# Substitutions in an antibody Fv against a Legionella DUF721 protein

The target was a DUF721 domain-containing protein from Legionella sp., possibly a single domain of it. Its site combined an acidic helix, a neighboring stretch of mixed charge, a short strand and a tryptophan-bearing helix.

Target sequence: MRHITRCLNTQLLDICQRAIQLEALDEKINTYLPEALRDQCHVGSFKNSCLVLVTSDPVWASQLRYALPELRDRLRSEAGIHQLASIKVTVCKLPTR

Starting Fv: VH: QVQLVQSGAEVKKPGSSVKVSCKASGGTDNDLSVSWVRQAPGQGLEWMGWISSSYRLINYAQKFQGRVIITADESSNTAYMELNSLKSEDTAVYYCAKRAPPVTVGGEPRTPSGLGIWGQGTMVTVSS VL: DIVLTQTPLSLPVSLGDQASISCRSSQSLADIYGRNYLHWYLQKPGQSPKLLIYKASNLYSGVPDRFSGSGSGTDFTLKISRVEAEDLGVYFCSQSIRSPQTTFGAGTKLELK

All structures and binding outcomes described here were computed, and none was measured. Numbering is sequential along each chain, with antibody residues labeled heavy or light.

In the starting model, light CDR-L1 met the acidic helix at target Glu23, Asp26 and Glu27. Heavy CDR-H3 reached from target Glu27 to Asp39, while heavy CDR-H2 covered target Pro34, Ala36, Leu37 and Trp60. Each variant was compared with the parent sequence, the best design up to that point.

## Heavy Tyr55Phe and Pro109Phe

Introducing two phenylalanines was predicted to be damaging, and the parent sequence was retained. Heavy Phe55 kept the tyrosine's packing against target Pro34, Ala36, Leu37 and Gln63, and heavy Phe109 still met target Thr31. These unchanged contacts did not explain the loss.

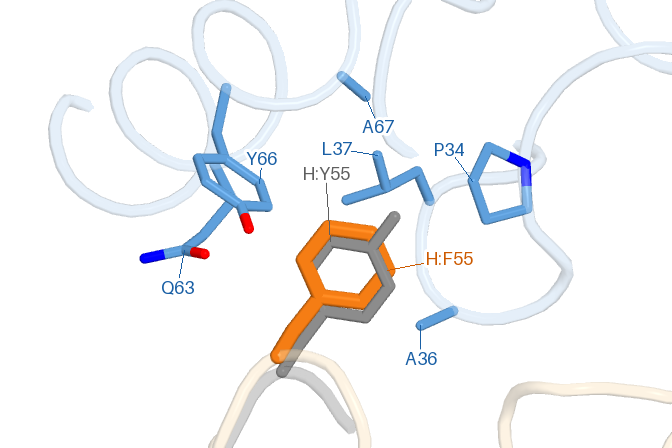
Heavy Tyr55Phe, old side chain gray and new orange, with target Pro34, Leu37 and Gln63 in blue. Each close-up shows one of several predicted models, with close polar atoms joined by dashes; the text follows the consensus of the predictions, so the two can differ.

## Heavy Ser33Thr, Tyr55Phe and Asn59Gly

This combination was predicted to be tolerated, but brought no gain and was dropped. Heavy Thr33 in CDR-H1 made fuller contact with target Glu35, heavy Phe55 additionally reached target Tyr66, and heavy position 59 remained unengaged. The tyrosine hydroxyl appeared dispensable in this setting.

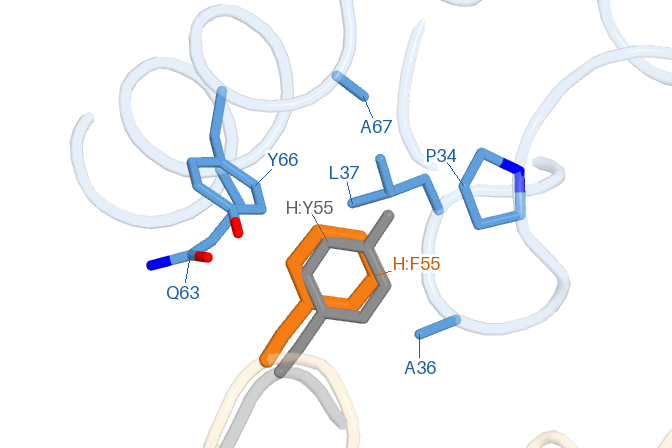
Heavy Tyr55Phe with target Pro34, Gln63 and Tyr66.

## Heavy Arg110Glu and Ser113Pro

These CDR-H3 substitutions were neutral in the calculation and were not kept. Heavy position 110 only grazed the target with either charge. Heavy Pro113, lacking a hydroxyl, lost the serine's hydrogen bond to target Asp39, suggesting that this bond was not essential.

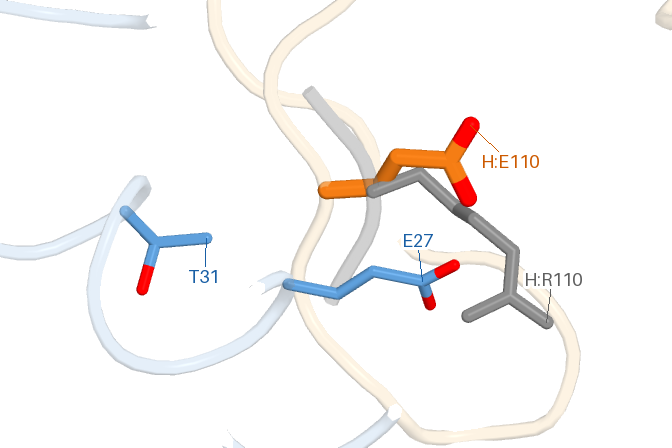
Heavy Arg110Glu beside target Glu27 and Thr31.

## Heavy Ser52Leu and light Ser99Ala

The calculation strongly disfavored this pair, which yielded no reliable pose and was discarded. Heavy Ser52 had brushed target Ala36, and light Ser99 in CDR-L3 had hydrogen-bonded to target Gln40 through its own backbone. Alanine retains that backbone, so crowding by leucine was a plausible but untested cause.

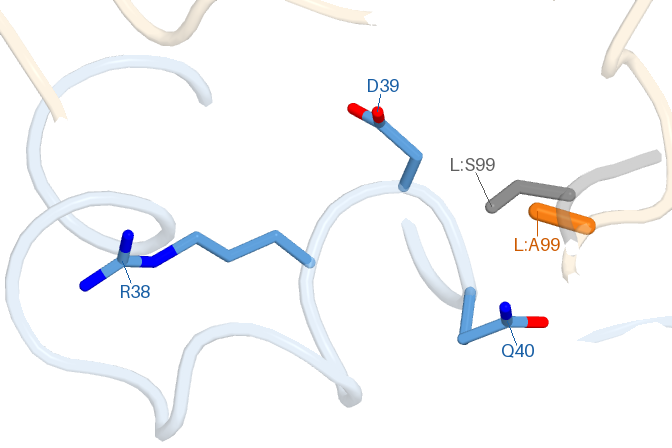
Light Ser99Ala with target Arg38, Asp39 and Gln40.

## Heavy Asp31Asn, light Arg35His and light Arg98Ile

This variant was predicted to be severely damaging and was rejected, with no dependable placement on the target. Light Arg35 had formed salt bridges with target Asp26 and Glu27 and a hydrogen bond with His42, whereas the other two positions were peripheral. Histidine, shorter and mostly uncharged, probably could not replace those bridges.

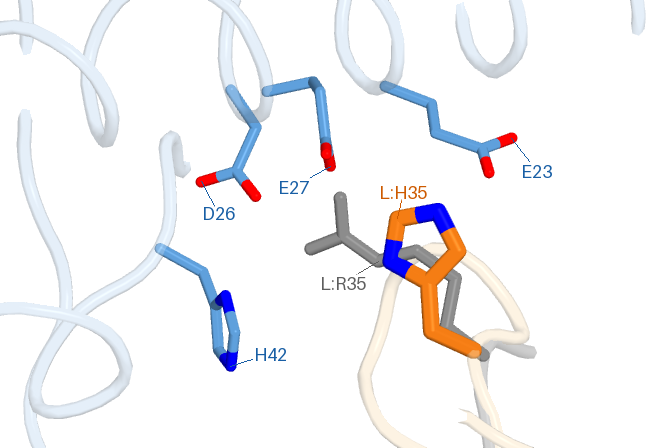
Light Arg35His, laid onto the parent's pose, with target Asp26, Glu27 and His42.

## Heavy Pro102Asp and light Tyr33Ser

These substitutions were strongly disfavored by the calculation and dropped. No trustworthy complex emerged. Light Tyr33 had lain against target Leu22, Glu23 and Asp26 and hydrogen-bonded to the Val43 backbone, a span likely beyond serine. Replacing heavy Pro102, which had touched target Thr31 and Arg38, also added negative charge near a largely acidic site.

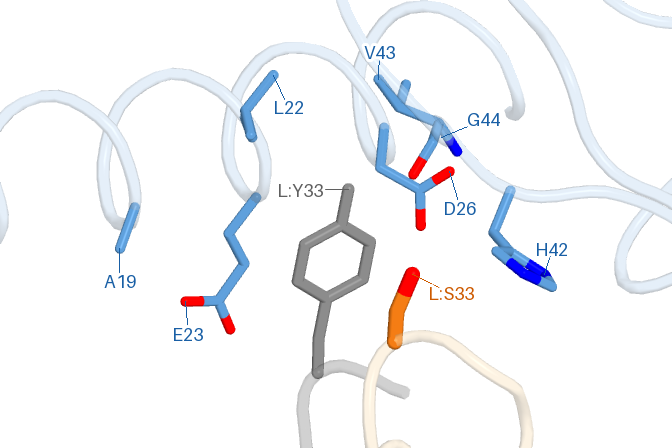
Light Tyr33Ser among target Leu22, Glu23, Asp26 and Val43.

## Heavy Tyr55Arg and Pro109Trp

The calculation disfavored this variant, so the parent sequence stood. Heavy Arg55 gained a backbone hydrogen bond to target Gln63 but lost the nonpolar contacts with Ala36 and Leu37. Heavy Trp109 still met target Thr31. Either lost packing or added bulk could have been responsible.

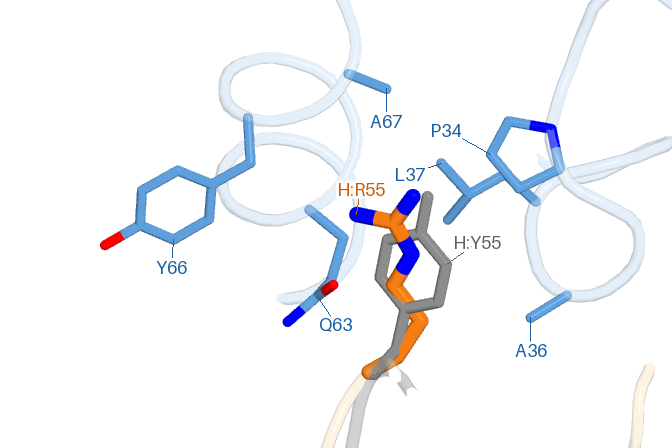
Heavy Tyr55Arg with target Ala36, Leu37 and Gln63.

## Heavy Leu57Val, light Tyr33Val and light Lys55His

Shortening these three side chains was predicted to be damaging, and none was kept. Heavy Val57 lost target Gln63 and scarcely reached Trp60. Light Val33 gave up the tyrosine's hydrogen bond and most of its packing, while light His55 in CDR-L2 lost a salt bridge to target Glu27. The separate costs remained unresolved.

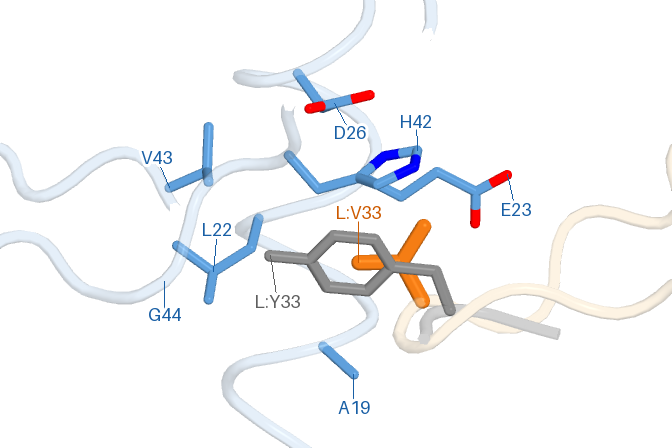
Light Tyr33Val near target Leu22, Glu23 and Val43.

## Heavy Tyr55Trp, heavy Leu57Phe and light Ile32Thr

This set was disfavored by the calculation and set aside. Heavy Trp55 found no new partners, and heavy Phe57 kept target Trp60 but exchanged Gln63 for Val59. Smaller, polar light Thr32 largely withdrew from target His42. Larger rings thus gave no evident benefit in this combination.

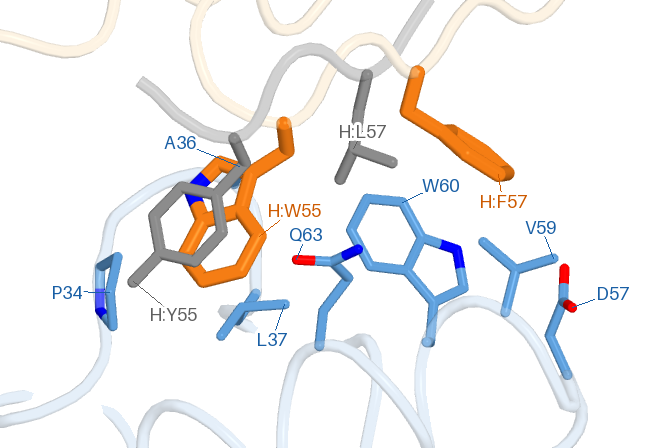
Heavy Tyr55Trp and Leu57Phe with target Pro34, Val59, Trp60 and Gln63.

## Heavy Pro102Ile and Thr111Val

This CDR-H3 pair was predicted to be advantageous, and the variant became the parent sequence. Heavy Ile102 preserved contact with target Thr31 and Arg38. Heavy Val111 traded a side-chain hydrogen bond to target Glu27 for packing, while retaining its backbone bond. Nonpolar groups cost less to remove from water, which may have helped, although neither substitution was tested alone.

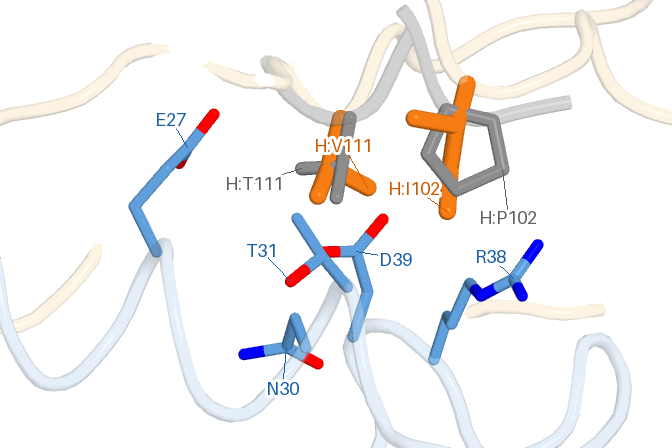
Heavy Pro102Ile and Thr111Val with target Glu27, Thr31 and Arg38.

## Heavy Ser33Ala and light Ser96Thr

Replacing these serines was predicted to be tolerated, without displacing the parent sequence. Heavy position 33 only skimmed target Glu35 before and after, and light position 96 had no persistent partner, consistent with minor roles for both.

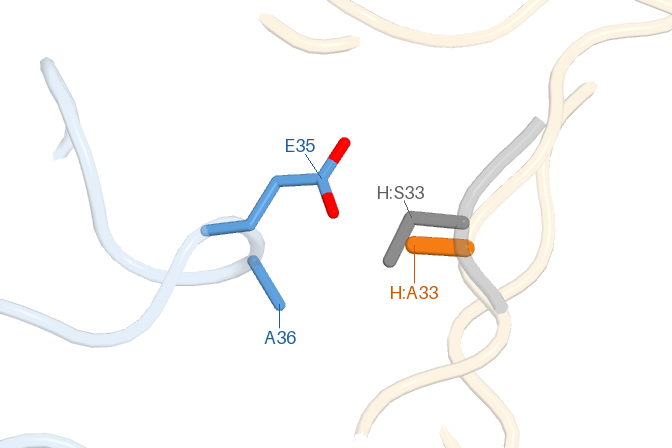
Heavy Ser33Ala beside target Glu35 and Ala36.

## Heavy Ser113Tyr, light Ala30Glu and light Arg35His

The calculation strongly disfavored this variant, which had no reliable pose and was discarded. Removing light Arg35 from target Asp26 and Glu27 again accompanied a large loss. Added bulk at heavy position 113 or charge at light position 30, both previously marginal contacts, could also have contributed.

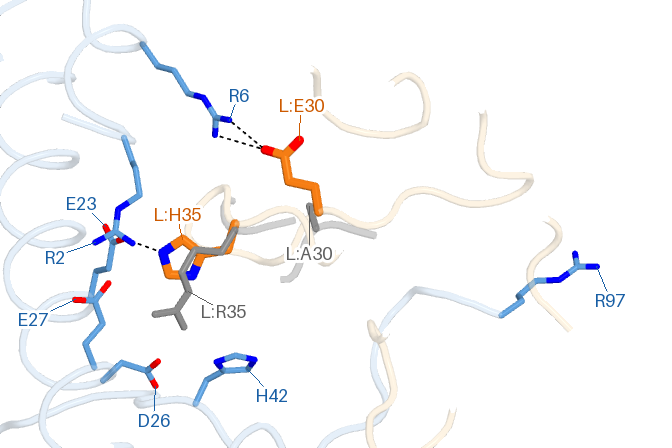
Light Arg35His and Ala30Glu with target Asp26, Glu27 and Arg97.

## Heavy Ile102Leu and Pro109Val

These aliphatic exchanges were computed to be neutral and were not adopted. Heavy Leu102 maintained packing with target Thr31 and Arg38, as heavy Val109 did with target Thr31. Exact side-chain shape seemed to matter little here.

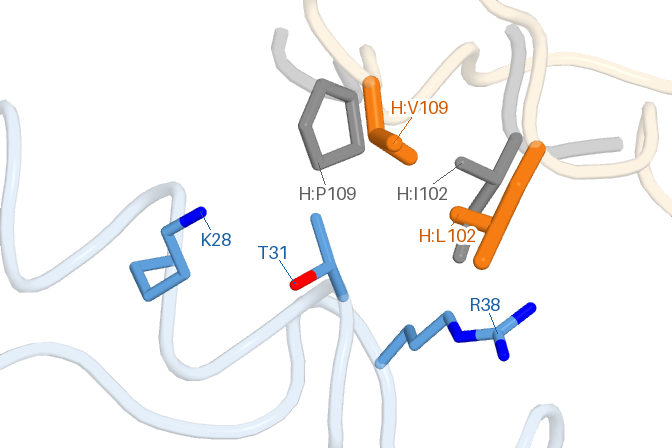
Heavy Ile102Leu and Pro109Val near target Lys28, Thr31 and Arg38.

## Heavy Tyr55Phe, Leu57Gly and Glu108Lys

Together these were predicted to be damaging, and the parent sequence remained. Heavy Phe55 held its contacts, but heavy Gly57 had no side chain to meet target Trp60 and Gln63. Charge reversal at heavy position 108 also removed a salt bridge to target Lys28. Either loss could have explained the result.

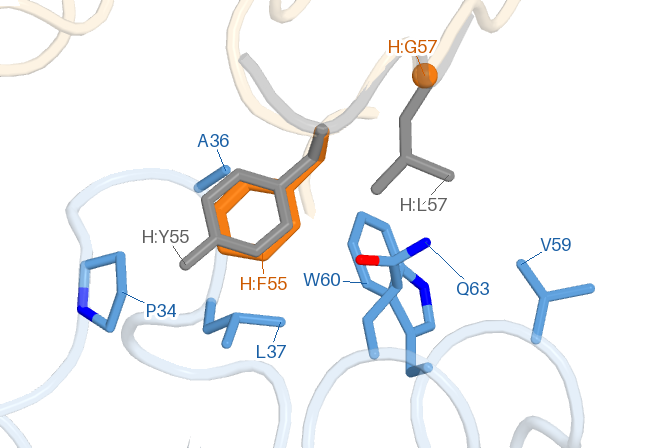
Heavy Tyr55Phe and Leu57Gly with target Leu37, Trp60 and Gln63.

## Heavy Pro109Gly and light Ile32Val

These smaller residues were predicted to be tolerated but were not carried forward. Heavy Gly109 largely released target Thr31, suggesting that the proline's contact contributed little. Light Val32, still branched and nonpolar, stayed against target His42 and Thr96.

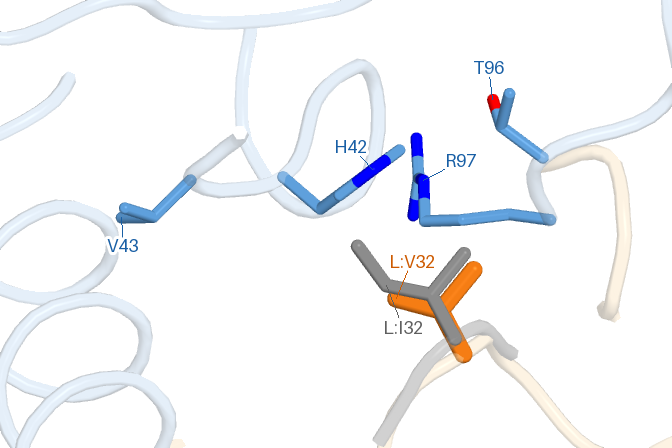
Light Ile32Val beside target His42 and Thr96.

## Light Ile32Thr, Arg35Leu and Pro100Gln

This trio was predicted to be severely damaging and was rejected. Its pose was uncertain, but leucine could not supply the salt bridges of light Arg35. Polar residues also replaced the nonpolar ones that had met target His42 from light position 32 and target Trp60 from light position 100.

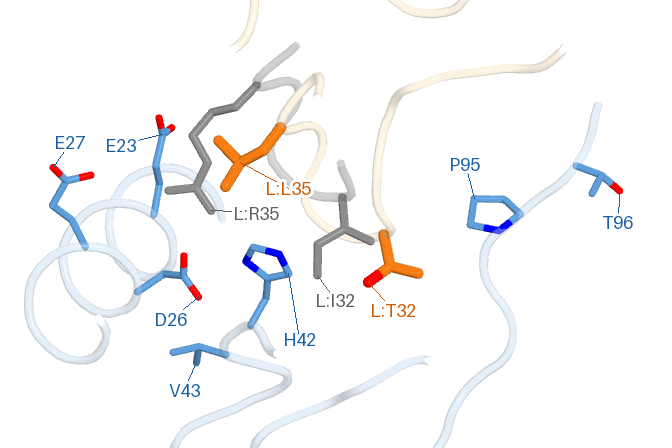
Light Ile32Thr and Arg35Leu with target Asp26, Glu27 and His42.

## Heavy Pro109Lys, light Ile32Val and light Ser96Thr

The calculation was indifferent to this variant, leaving the parent sequence unchanged. Heavy Lys109 kept contact with target Thr31 despite approaching the like-charged Arg74. Light Val32 retained target His42 and exchanged Thr96 for Arg97, while light Thr96 remained unengaged.

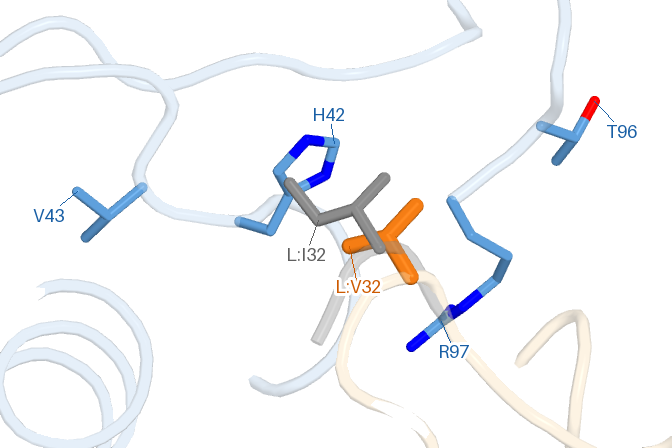
Light Ile32Val near target His42, Thr96 and Arg97.

## Heavy Asn30Ser, Leu57Ile and Gly114Ala

This variant was favored by the calculation and became the parent sequence. Heavy Ile57 met target Trp60 and Gln63 as leucine had, and heavy positions 30 and 114 still lacked stable contacts. Elsewhere, heavy Arg110 gained packing against target Glu27, while heavy Arg99 lost target Glu35 and light Tyr37 lost target Asp39. The contacts offered no clear explanation for the gain.

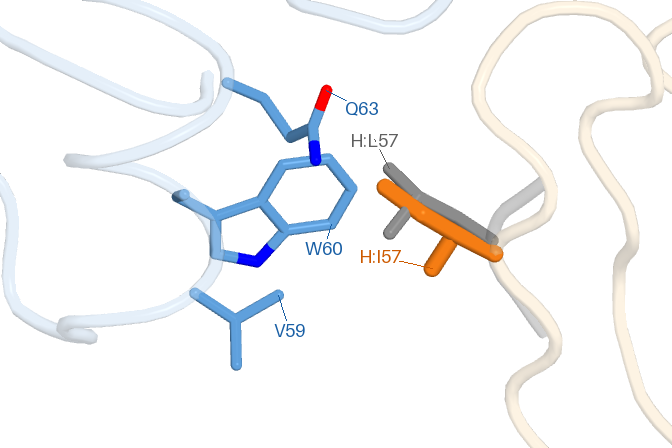
Heavy Leu57Ile with target Val59, Trp60 and Gln63.

## The resulting design and the target's preferences

The best design carried heavy Asn30Ser, Leu57Ile, Pro102Ile, Thr111Val and Gly114Ala, with the light chain unchanged. The calculation strongly favored it over the start, and its interface was modeled with moderate confidence.

Final Fv: VH: QVQLVQSGAEVKKPGSSVKVSCKASGGTDSDLSVSWVRQAPGQGLEWMGWISSSYRIINYAQKFQGRVIITADESSNTAYMELNSLKSEDTAVYYCAKRAPIVTVGGEPRVPSALGIWGQGTMVTVSS VL: DIVLTQTPLSLPVSLGDQASISCRSSQSLADIYGRNYLHWYLQKPGQSPKLLIYKASNLYSGVPDRFSGSGSGTDFTLKISRVEAEDLGVYFCSQSIRSPQTTFGAGTKLELK

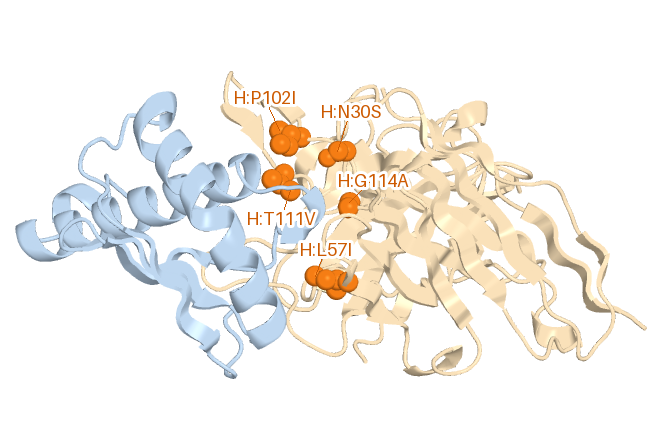
The final complex, target pale blue and Fv pale orange, with substituted side chains as orange spheres.

Because substitutions were always combined, preferences at single positions remained inferences. At the acidic helix, the predictions favored the long, positive side chain of light Arg35 and the ring and hydroxyl of light Tyr33. Every variant replacing either was disfavored. Against target His42, they accepted isoleucine or valine at light position 32.

On the heavy chain, they favored tyrosine, or possibly phenylalanine, at position 55, isoleucine or leucine at 57 against target Trp60, and aliphatic residues at 102 and 111 around target Thr31. Heavy Trp50 and the salt-bridging heavy Lys98 and Arg99 also lined the interface but were never varied.

Heavy position 109 accepted valine, glycine and lysine, although aromatics there appeared only in disfavored variants. Overall, the predictions argued against removing positive charge opposite target Asp26 and Glu27, shortening heavy position 57 or light position 33, and making heavy position 102 or light position 32 polar.